# A nanobody against a Nocardiaceae ANTAR domain protein

The binder covers three neighboring features of an ANTAR domain-containing protein from Nocardiaceae: a set of strands, a helical face and a long loop. All structures and binding effects here are computed from models, not measured.

Target: MTKGSGGDDDADGSLAITDIPDLCRSVVSLVDVDGAAITVMSGNTRELVYATDAVAQYLDELQFTTGQGPCVDSFDRGTSVLVADLDTEAEEHWPGFAADASNGGASALFAFPLRGGSTVFGVLELYRASTGALSEEFAALAQLTADAAAVSLLEAFAPKLGHTVDKWGSPDISSLGDHRTRPYVNLAVGMITVQLRVSPTEALARLRAAAYSARRPVDDLAREVVERKVRFSADDTASDSTTKGQPS

Starting nanobody: QVQLVESGGGLVQAGGSLRLSCAASGLRFLLYRMGWFRQAPGKEREFVAAITFIGIANYADSVKGRFTISRDNSKNTQYLQMNSLKPEDTAVYYCAAEELINLTGGPLKEYWGQGTQVTVSS

Co-folded model of the target and the binder:
Amino acid sequence: MTKGSGGDDDADGSLAITDIPDLCRSVVSLVDVDGAAITVMSGNTRELVYATDAVAQYLDELQFTTGQGPCVDSFDRGTSVLVADLDTEAEEHWPGFAADASNGGASALFAFPLRGGSTVFGVLELYRASTGALSEEFAALAQLTADAAAVSLLEAFAPKLGHTVDKWGSPDISSLGDHRTRPYVNLAVGMITVQLRVSPTEALARLRAAAYSARRPVDDLAREVVERKVRFSADDTASDSTTKGQPS
Amino acid sequence: QVQLVESGGGLVQAGGSLRLSCAASGLRFLLYRMGWFRQAPGKEREFVAAITFIGIANYADSVKGRFTISRDNSKNTQYLQMNSLKPEDTAVYYCAAEELINLTGGPLKEYWGQGTQVTVSS
């Protein structure tokens, strides 16, 4: 047979399975934290999807072992749980967790739910070795990162990229919100807003103009902004972060 | 080693009910979509039902409204409740699991049970 699979798109980094590590690394670079993890959760069960380092993994394991912690509460409440000082803020709510977390290298922990509509199915965990709150801007970027991770995981339930027929059928995920939302665009806008100190409206306009000029889908450019392959400056369109000199 | 073990098959009269179970071991259960497929003699294996870890289910048209898939993530087990059974439902039923995500960049793995016979007599 001379017809092979159309595997060209499958061979590059566009697969959904690469988004979770990139999102975690990006949020650590963007906000003032030391590590991140993403965990999927259902009732009392959980599975770590990815952690940037051993401390992030340990914090996930500790909360599973104790059954308590900021990530468990974020999952149960469907809202962020931000603990700027685990020793003083957390002892009353999570007595064994706070002491063991400090011994494991964390003094602050910030948990953000992974949501689809009103359904919560996981948590983005950020930790810091030192005490201190997240700014409102960094907390917003972290929640946008969690929203992007949630969409990436929900897309893993939907028809797989590169498949012409899904033999498992297609779940109806409409109850989990609009799966056509543009989480990478939202996150890129948030990054540009913070980096350039412009309004979200202006950040979006700049992102759209750059995509139009480059004849690229806005979603693709947004992913590159999130991955820090492209950045904006105060008075121009997007450029390659390495473009100071002329490459040849 | 991943194992998927079905139980609950058997012989039942048309109009009756059965409940299939599939216990999974050796895998991180939440990271898998779970499902049931069936194969009647002389036919291709066909999709019956699937369920995500968050409880969103989908069904083949031929069983919709009669079959209900569920999963208990704390027991690493999925279930297929089969009601209003017809002779056309006679088949070997297979438990299946598919990876949700593979961070190594390789293909998503599928695992299959040995199958359990369901026979619906008229």
């Amino acid at each position: 047979m001379t017809k092979g699979s159309g595997g060209d798109d499958d061979a590059d980094g566009s697969l959904a399975i690469t988004d979770i590590p990139d999102l975690c690394r990006s949020v650590v670079s963007l906000v003032d934290v030391d590590g991140a993890a993403i965990t999927v959760m259902s009732g009392n069960t959980r599975e770590l999807v990815y952690a940037t380092d051993a401390v992030a993994q340990y914090l996930d394991e500790l909360q599973f072992t104790t059954g308590q912690g900021p990530c468990v509460d974020s999952f149960d409440r469907g809202t962020s749980v931000l603990v700027a000082d685990l020793d003083t803020e957390a002892e009353e709510h999570w007595p064994g967790f706070a002491a063991d977390a400090s011994n494991g290298g964390a003094s602050a922990l910030f948990a953000f739910p992974l949501r689809g509509g009103s359904t919560v199915f996981g948590v983005l965990e950020l930790y810091r070795a030192s005490t201190g709150a997240l700014s409102e801007e960094f907390a917003a970027l972290a929640q946008l990162t969690a929203d992007a991770a949630a969409v990436s995981l929900l897309e893993a339930f939907a028809p797989k990229l590169g498949h012409t027929v899904d033999k498992w059928g297609s779940p109806d995920i409409s109850s989990l919100g609009d799966h056509r939302t543009r989480p990478y665009v939202n996150l890129a806008v948030g990054m540009i807003t913070v980096q350039l100190r412009v309004s979200p409206t202006e950040a979006l306009a700049r992102l759209r103009a750059a995509a139009y000029s480059a004849r690229r889908p806005v979603d693709d450019l947004a992913r590159e902004v999130v991955e820090r392959k492209v950045r904006f400056s105060a008075d121009d369109t997007a450029s390659d972060s390495t473009t100071k000199g002329q490459p040849s | 080693q991943v194992q998927l073990v079905e139980s609950g098959g058997g012989l039942v009269q048309a109009g009756g009910s059965l409940r299939l179970s599939c216990a999974a071991s050796g895998l991180r259960f939440l990271l898998y979509r779970m499902g049931w497929f069936r194969q009647a003699p002389g036919k291709e294996r066909e999709f019956v039902a699937a369920i995500t870890f968050i409880g969103i289910a989908n069904y083949a048209d031929s069983v919709k409204g009669r079959f209900t898939i569920s999963r208990d993530n704390s027991k690493n087990t999925q279930y297929l409740q089969m009601n209003s059974l017809k002779p056309e439902d006679t088949a070997v039923y297979y438990c299946a699991a598919e990876e949700l995500i593979n961070l190594t960049g390789g293909p998503l793995k599928e695992y299959w049970g040995q199958g359990t016979q369901v026979t619906v007599s008229s």

Numbering runs sequentially along each chain, without an antibody scheme. Each round makes replacements in the incumbent, the best binder so far.

## Around the target's W168 loop

Consider E98→R/T104→R in round 1. Relative to the starting incumbent, predicted affinity is raised. In CDR3, E98 only lay against the target's W168; arginine keeps that contact and adds a salt bridge to the target's D166. Position 104 has no steady partner before or after, so the new charge pairing is the likelier cause. Both replacements carry forward.

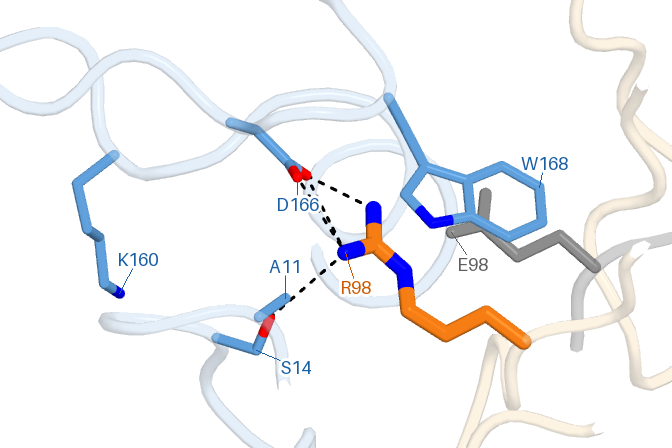
E98→R near the target's D166 and W168, with the old side chain gray, the new one orange and target residues blue. Dashes in these pictures mark polar contacts in a single prediction; the text goes by what most predictions agree on, which may be fewer bonds.

According to the prediction, round 2's F53→Y/A57→G/A96→P/R98→I makes the binder far worse at holding the target. The model finds no dependable placement. Tyrosine brings a hydroxyl to where F53 met the target's nonpolar V40 and F121, isoleucine cannot pair with the target's D166, and proline may distort the base of CDR3. Any could be responsible.

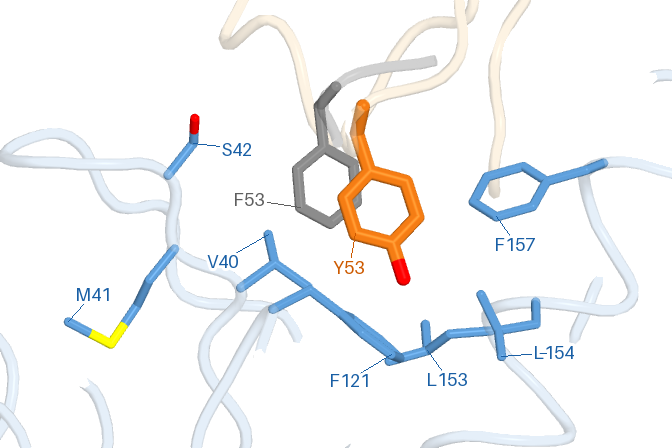
F53→Y overlaid on the incumbent's pose, near the target's V40, F121 and F157.

Round 3 brings R28→M/N58→F/N102→W, which tends to worsen modelled binding greatly and leaves the pose uncertain. In the incumbent, R28 forms a salt bridge with the target's E47, and N58 hydrogen-bonds to the backbone of the target's W168. Neither new side chain can reproduce those bonds.

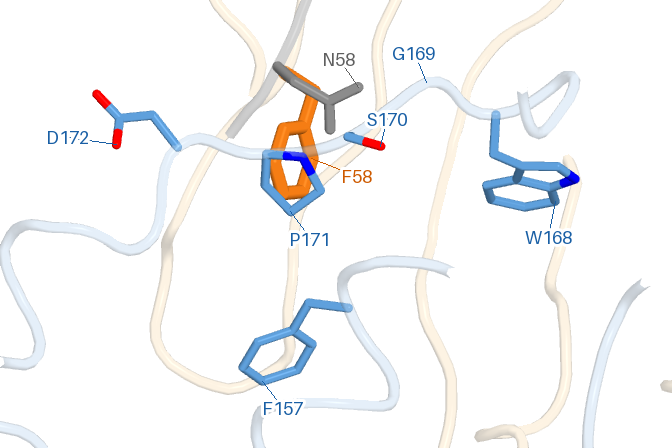
N58→F overlaid on the incumbent's pose, beside the target's W168, S170 and P171.

## From the E47 strand to the helical face

The predicted consequence of R28→F/L30→V/I101→W/E110→D in round 4 is severely weakened binding. No reliable complex emerges. Besides losing R28's charge, the binder shortens both L30, which rests on the target's V40, M41 and T45 through E47, and E110, which reaches the target's K167 and W168. Reach may matter as well as chemistry.

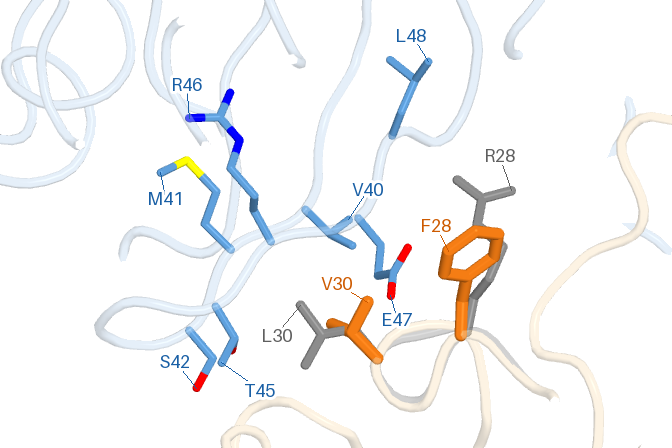
L30→V and R28→F overlaid on the incumbent's pose, near the target's V40, R46 and E47.

Round 5 tries F29→L/T52→R, and computed affinity falls sharply. The binder's position becomes uncertain. F29 only grazed the target's E47, whereas T52, in CDR2, sat against the target's F157. A long, charged arginine plausibly fits that nonpolar spot poorly.

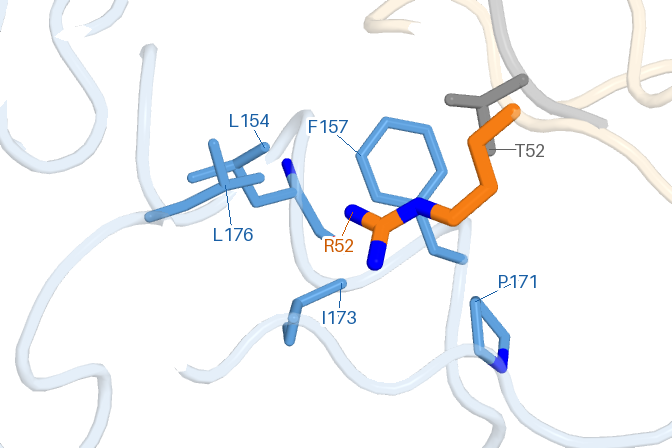
T52→R overlaid on the incumbent's pose, near the target's F157, I173 and L176.

In round 6, R28→N/T52→F/I56→Y is predicted to give a much poorer hold. Again there is no trustworthy pose. Two aromatic rings may crowd CDR2 beside the target's F157 and P171, although losing R28's salt bridge could also explain it.

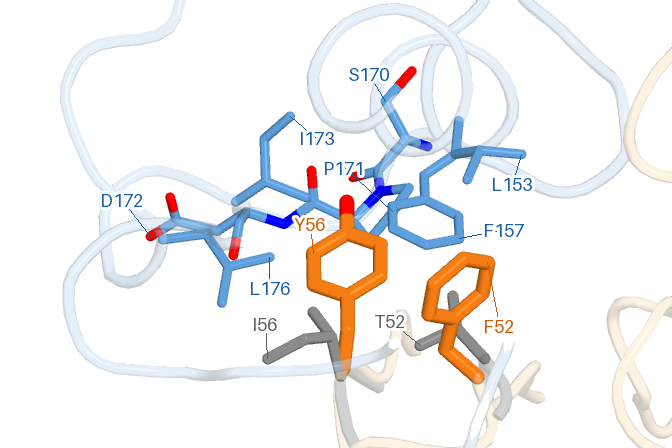
I56→Y and T52→F overlaid on the incumbent's pose, near the target's F157, P171 and I173.

Consider round 7's L103→I/E110→R, which is expected to worsen binding substantially. Position 103 keeps the target's Y50 but loses its P21. R110 touches the target's D12 and W168, but gives up glutamate's hydrogen bond to W168 and salt bridge to K167. Putting a positive charge near that lysine probably hurts.

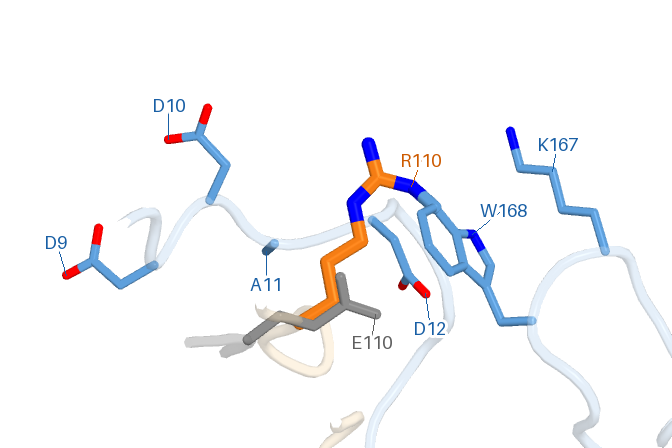
E110→R near the target's D12, K167 and W168.

For F29→Y/Y32→A/T52→I in round 8, the modelled consequence is strengthened binding. Residue 29 now hydrogen-bonds to the target's E47 through the backbone, and the binder's L31 gains the target's V40 and V49. Position 32 still has no steady contact. I52 keeps the target's F157, perhaps suiting it by being more hydrophobic than threonine yet more compact than arginine or phenylalanine. The credit cannot be divided, and this design becomes the incumbent.

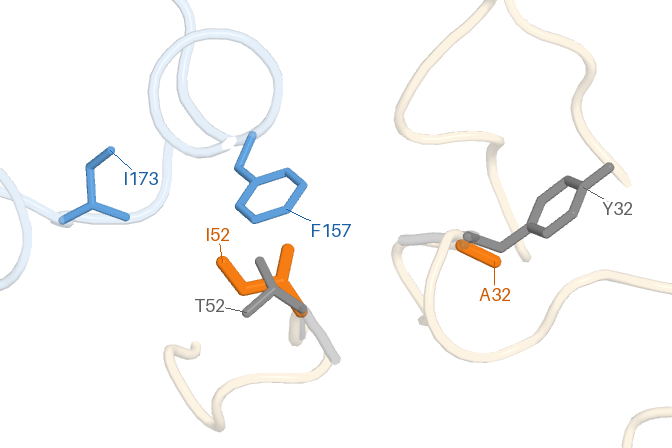
T52→I and Y32→A, shown with the target's F157 and I173.

## CDR3 and the edge of the interface

With A57→T/I101→L/N102→S in round 9, predicted affinity is lowered. Position 57 has no steady partner either way, while 101 and 102 only brush the target, around its L153 and A16. These faint contacts do not explain the loss.

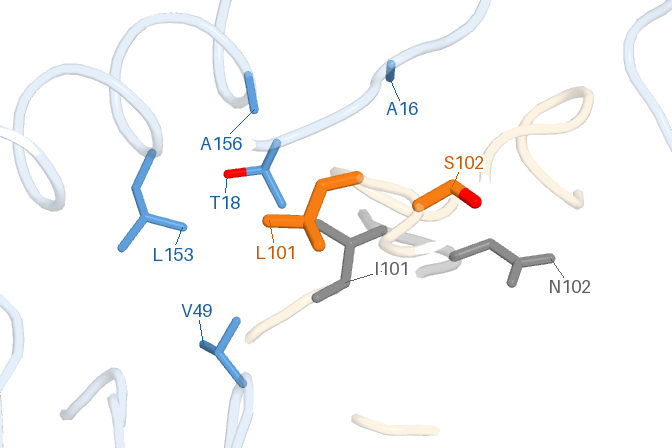
I101→L and N102→S near the target's A16, V49 and L153.

Round 10's A57→T/I101→L/N102→S/L108→D makes the binder better at holding the target, according to the prediction. It differs from round 9 only by L108→D, so that replacement makes the difference in this background. L108 touched the target's A16, while aspartate has no steady partner. The benefit may be indirect: the binder's L100 gains the target's A156, and L103 trades the target's P21 for L153 and A156, suggesting that CDR3 settles onto that helix. All four replacements join the incumbent.

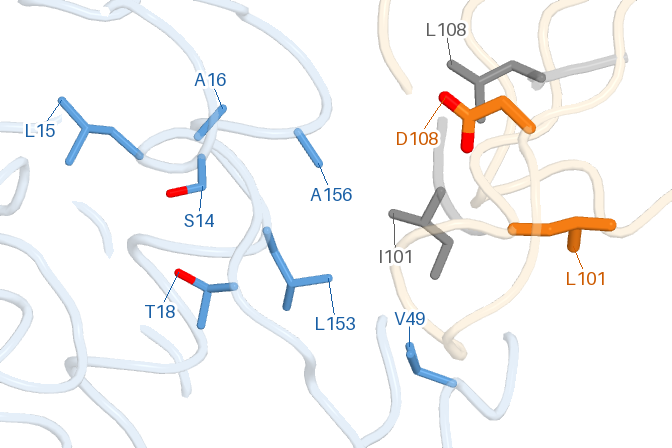
L108→D and I101→L, shown with the target's A16, L153 and A156.

## The W168 loop and the strands

Round 11 introduces A96→S/E110→Y, which tends to worsen computed binding. Both positions still touch the target's W168, but tyrosine loses E110's hydrogen bond to it and the salt bridge to the target's K167. The binder's N58 also loses its hydrogen bond. Packing alone apparently cannot replace these polar links.

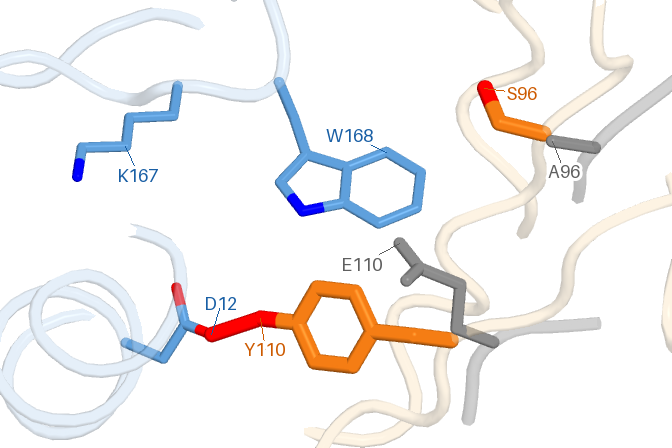
E110→Y and A96→S near the target's K167 and W168.

The expected consequence of R28→K/L30→F/R33→I/G35→V in round 12 is greatly weakened binding. The model cannot place this altered CDR1 with confidence. Lysine keeps R28's charge, but isoleucine cannot supply R33's salt bridge to the target's D166 or its hydrogen bond to the target's G169 backbone. Added bulk at 30 and 35 may contribute.

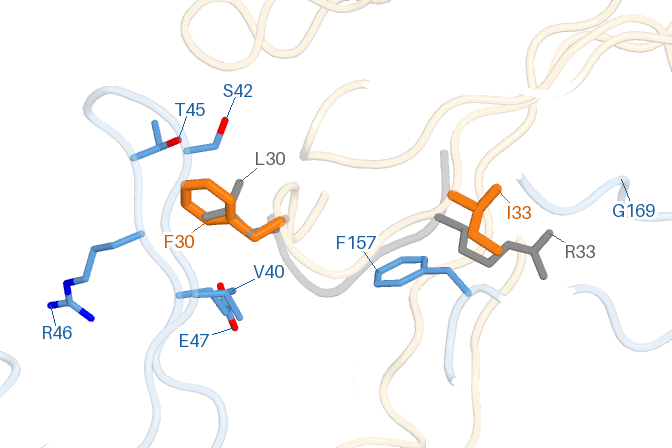
L30→F and R33→I overlaid on the incumbent's pose, near the target's V40, E47 and G169.

Consider M34→V/A50→L/F53→L/R98→A in round 13: predicted affinity drops far below the incumbent's. All four positions keep their partners, including the target's V40, F121 and F157 for position 53. However, the binder's R33 and N58 lose their hydrogen bonds to the target loop's backbone. The larger L50, against the target's W168 and P171, may nudge that loop aside.

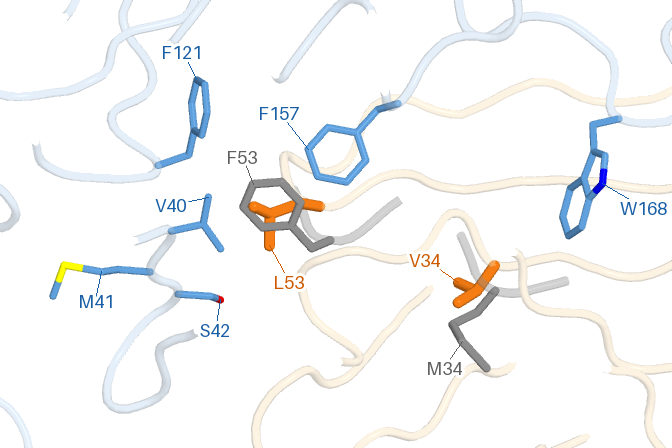
F53→L and M34→V, shown with the target's V40, F121, F157 and W168.

According to the prediction, round 14's R28→W/A97→I/G105→R leaves the binder with a poorer hold. The pose shifts, and R105 gains a salt bridge to the target's D12. Position 97 still only skims the target's W168. Meanwhile, W28 loses arginine's pairing with the target's E47, and the binder's L103 leaves the target's L153 and A156. The new bridge seems insufficient compensation.

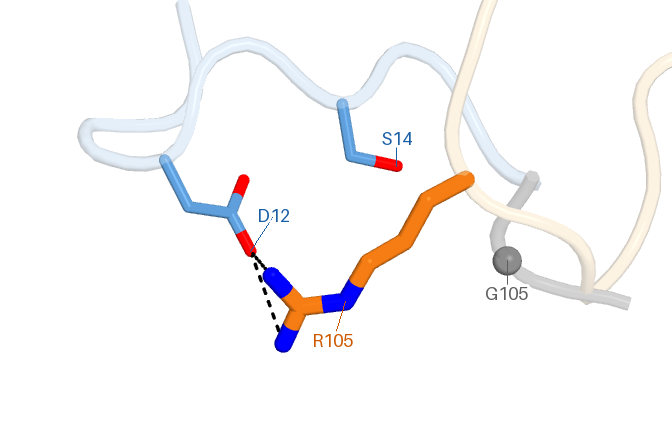
G105→R near the target's D12 and S14, with the old binder overlaid on the new pose.

Round 15 tests N58→L/A96→L/E110→S, which tends to worsen modelled binding severely. L96 still meets the target's W168, but positions 58 and 110 lose their hydrogen bonds to it. The pose moves, and the salt bridges to the target's D166 and K167 disappear, suggesting that these polar links help position the binder.

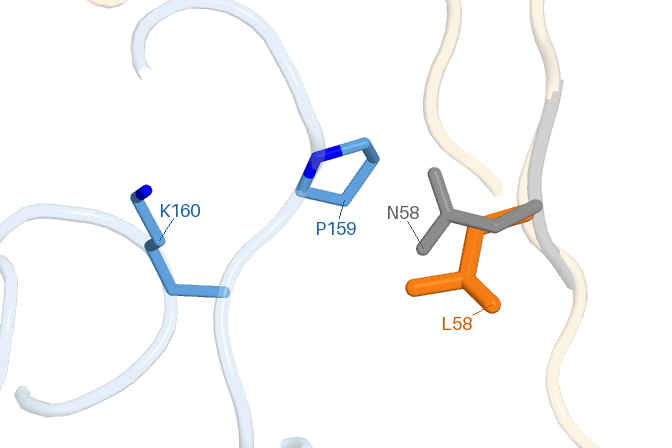
N58→L near the target's P159 and K160, with the old binder overlaid on the new pose.

## The whole interface

The best design comes from round 10 and carries the replacements of rounds 1, 8 and 10. Its interface is confidently modelled, and its predicted binding is far better than the starting nanobody's.

Final nanobody: QVQLVESGGGLVQAGGSLRLSCAASGLRYLLARMGWFRQAPGKEREFVAAIIFIGITNYADSVKGRFTISRDNSKNTQYLQMNSLKPEDTAVYYCAARELLSLRGGPDKEYWGQGTQVTVSS

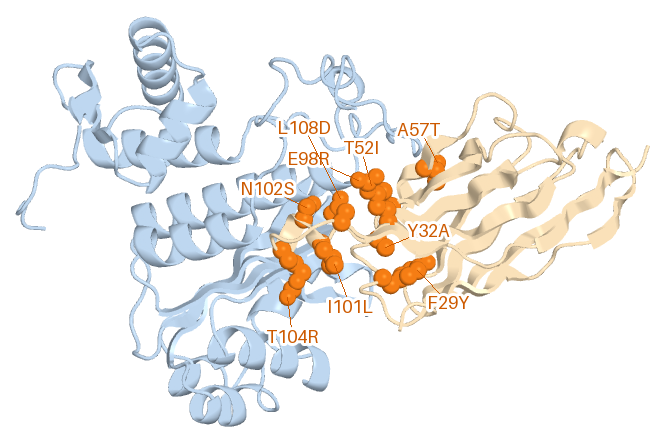
The final complex, with the target pale blue, the binder pale orange and side chains that differ from the start as orange spheres.

Since replacements always came in groups, most single-position preferences are inferences. The predictions favor enclosing the target's W168 with the binder's aromatic F37 and F47, small A50 and A96, and R98, whose salt bridge from round 1 is absent from the final model. Around that ring, they favor polar partners: binder R33 for the target's D166, N58 for the loop backbone, and E110 for the target's K167 and W168.

On the target's strands, they favor binder R28 against E47, with L30 packed alongside and R104 bonding to the target's V49 backbone. The target's nonpolar patch of F121, L153, A156 and F157 suits the binder's hydrophobic I52, F53, I54, L100 and L103, and aspartate is preferred to leaul at the binder's outlying position 108. The predictions argue against bulky residues at 52, extra bulk around the target's W168, and giving up the bonds made by the binder's R28, R33, N58 or E110.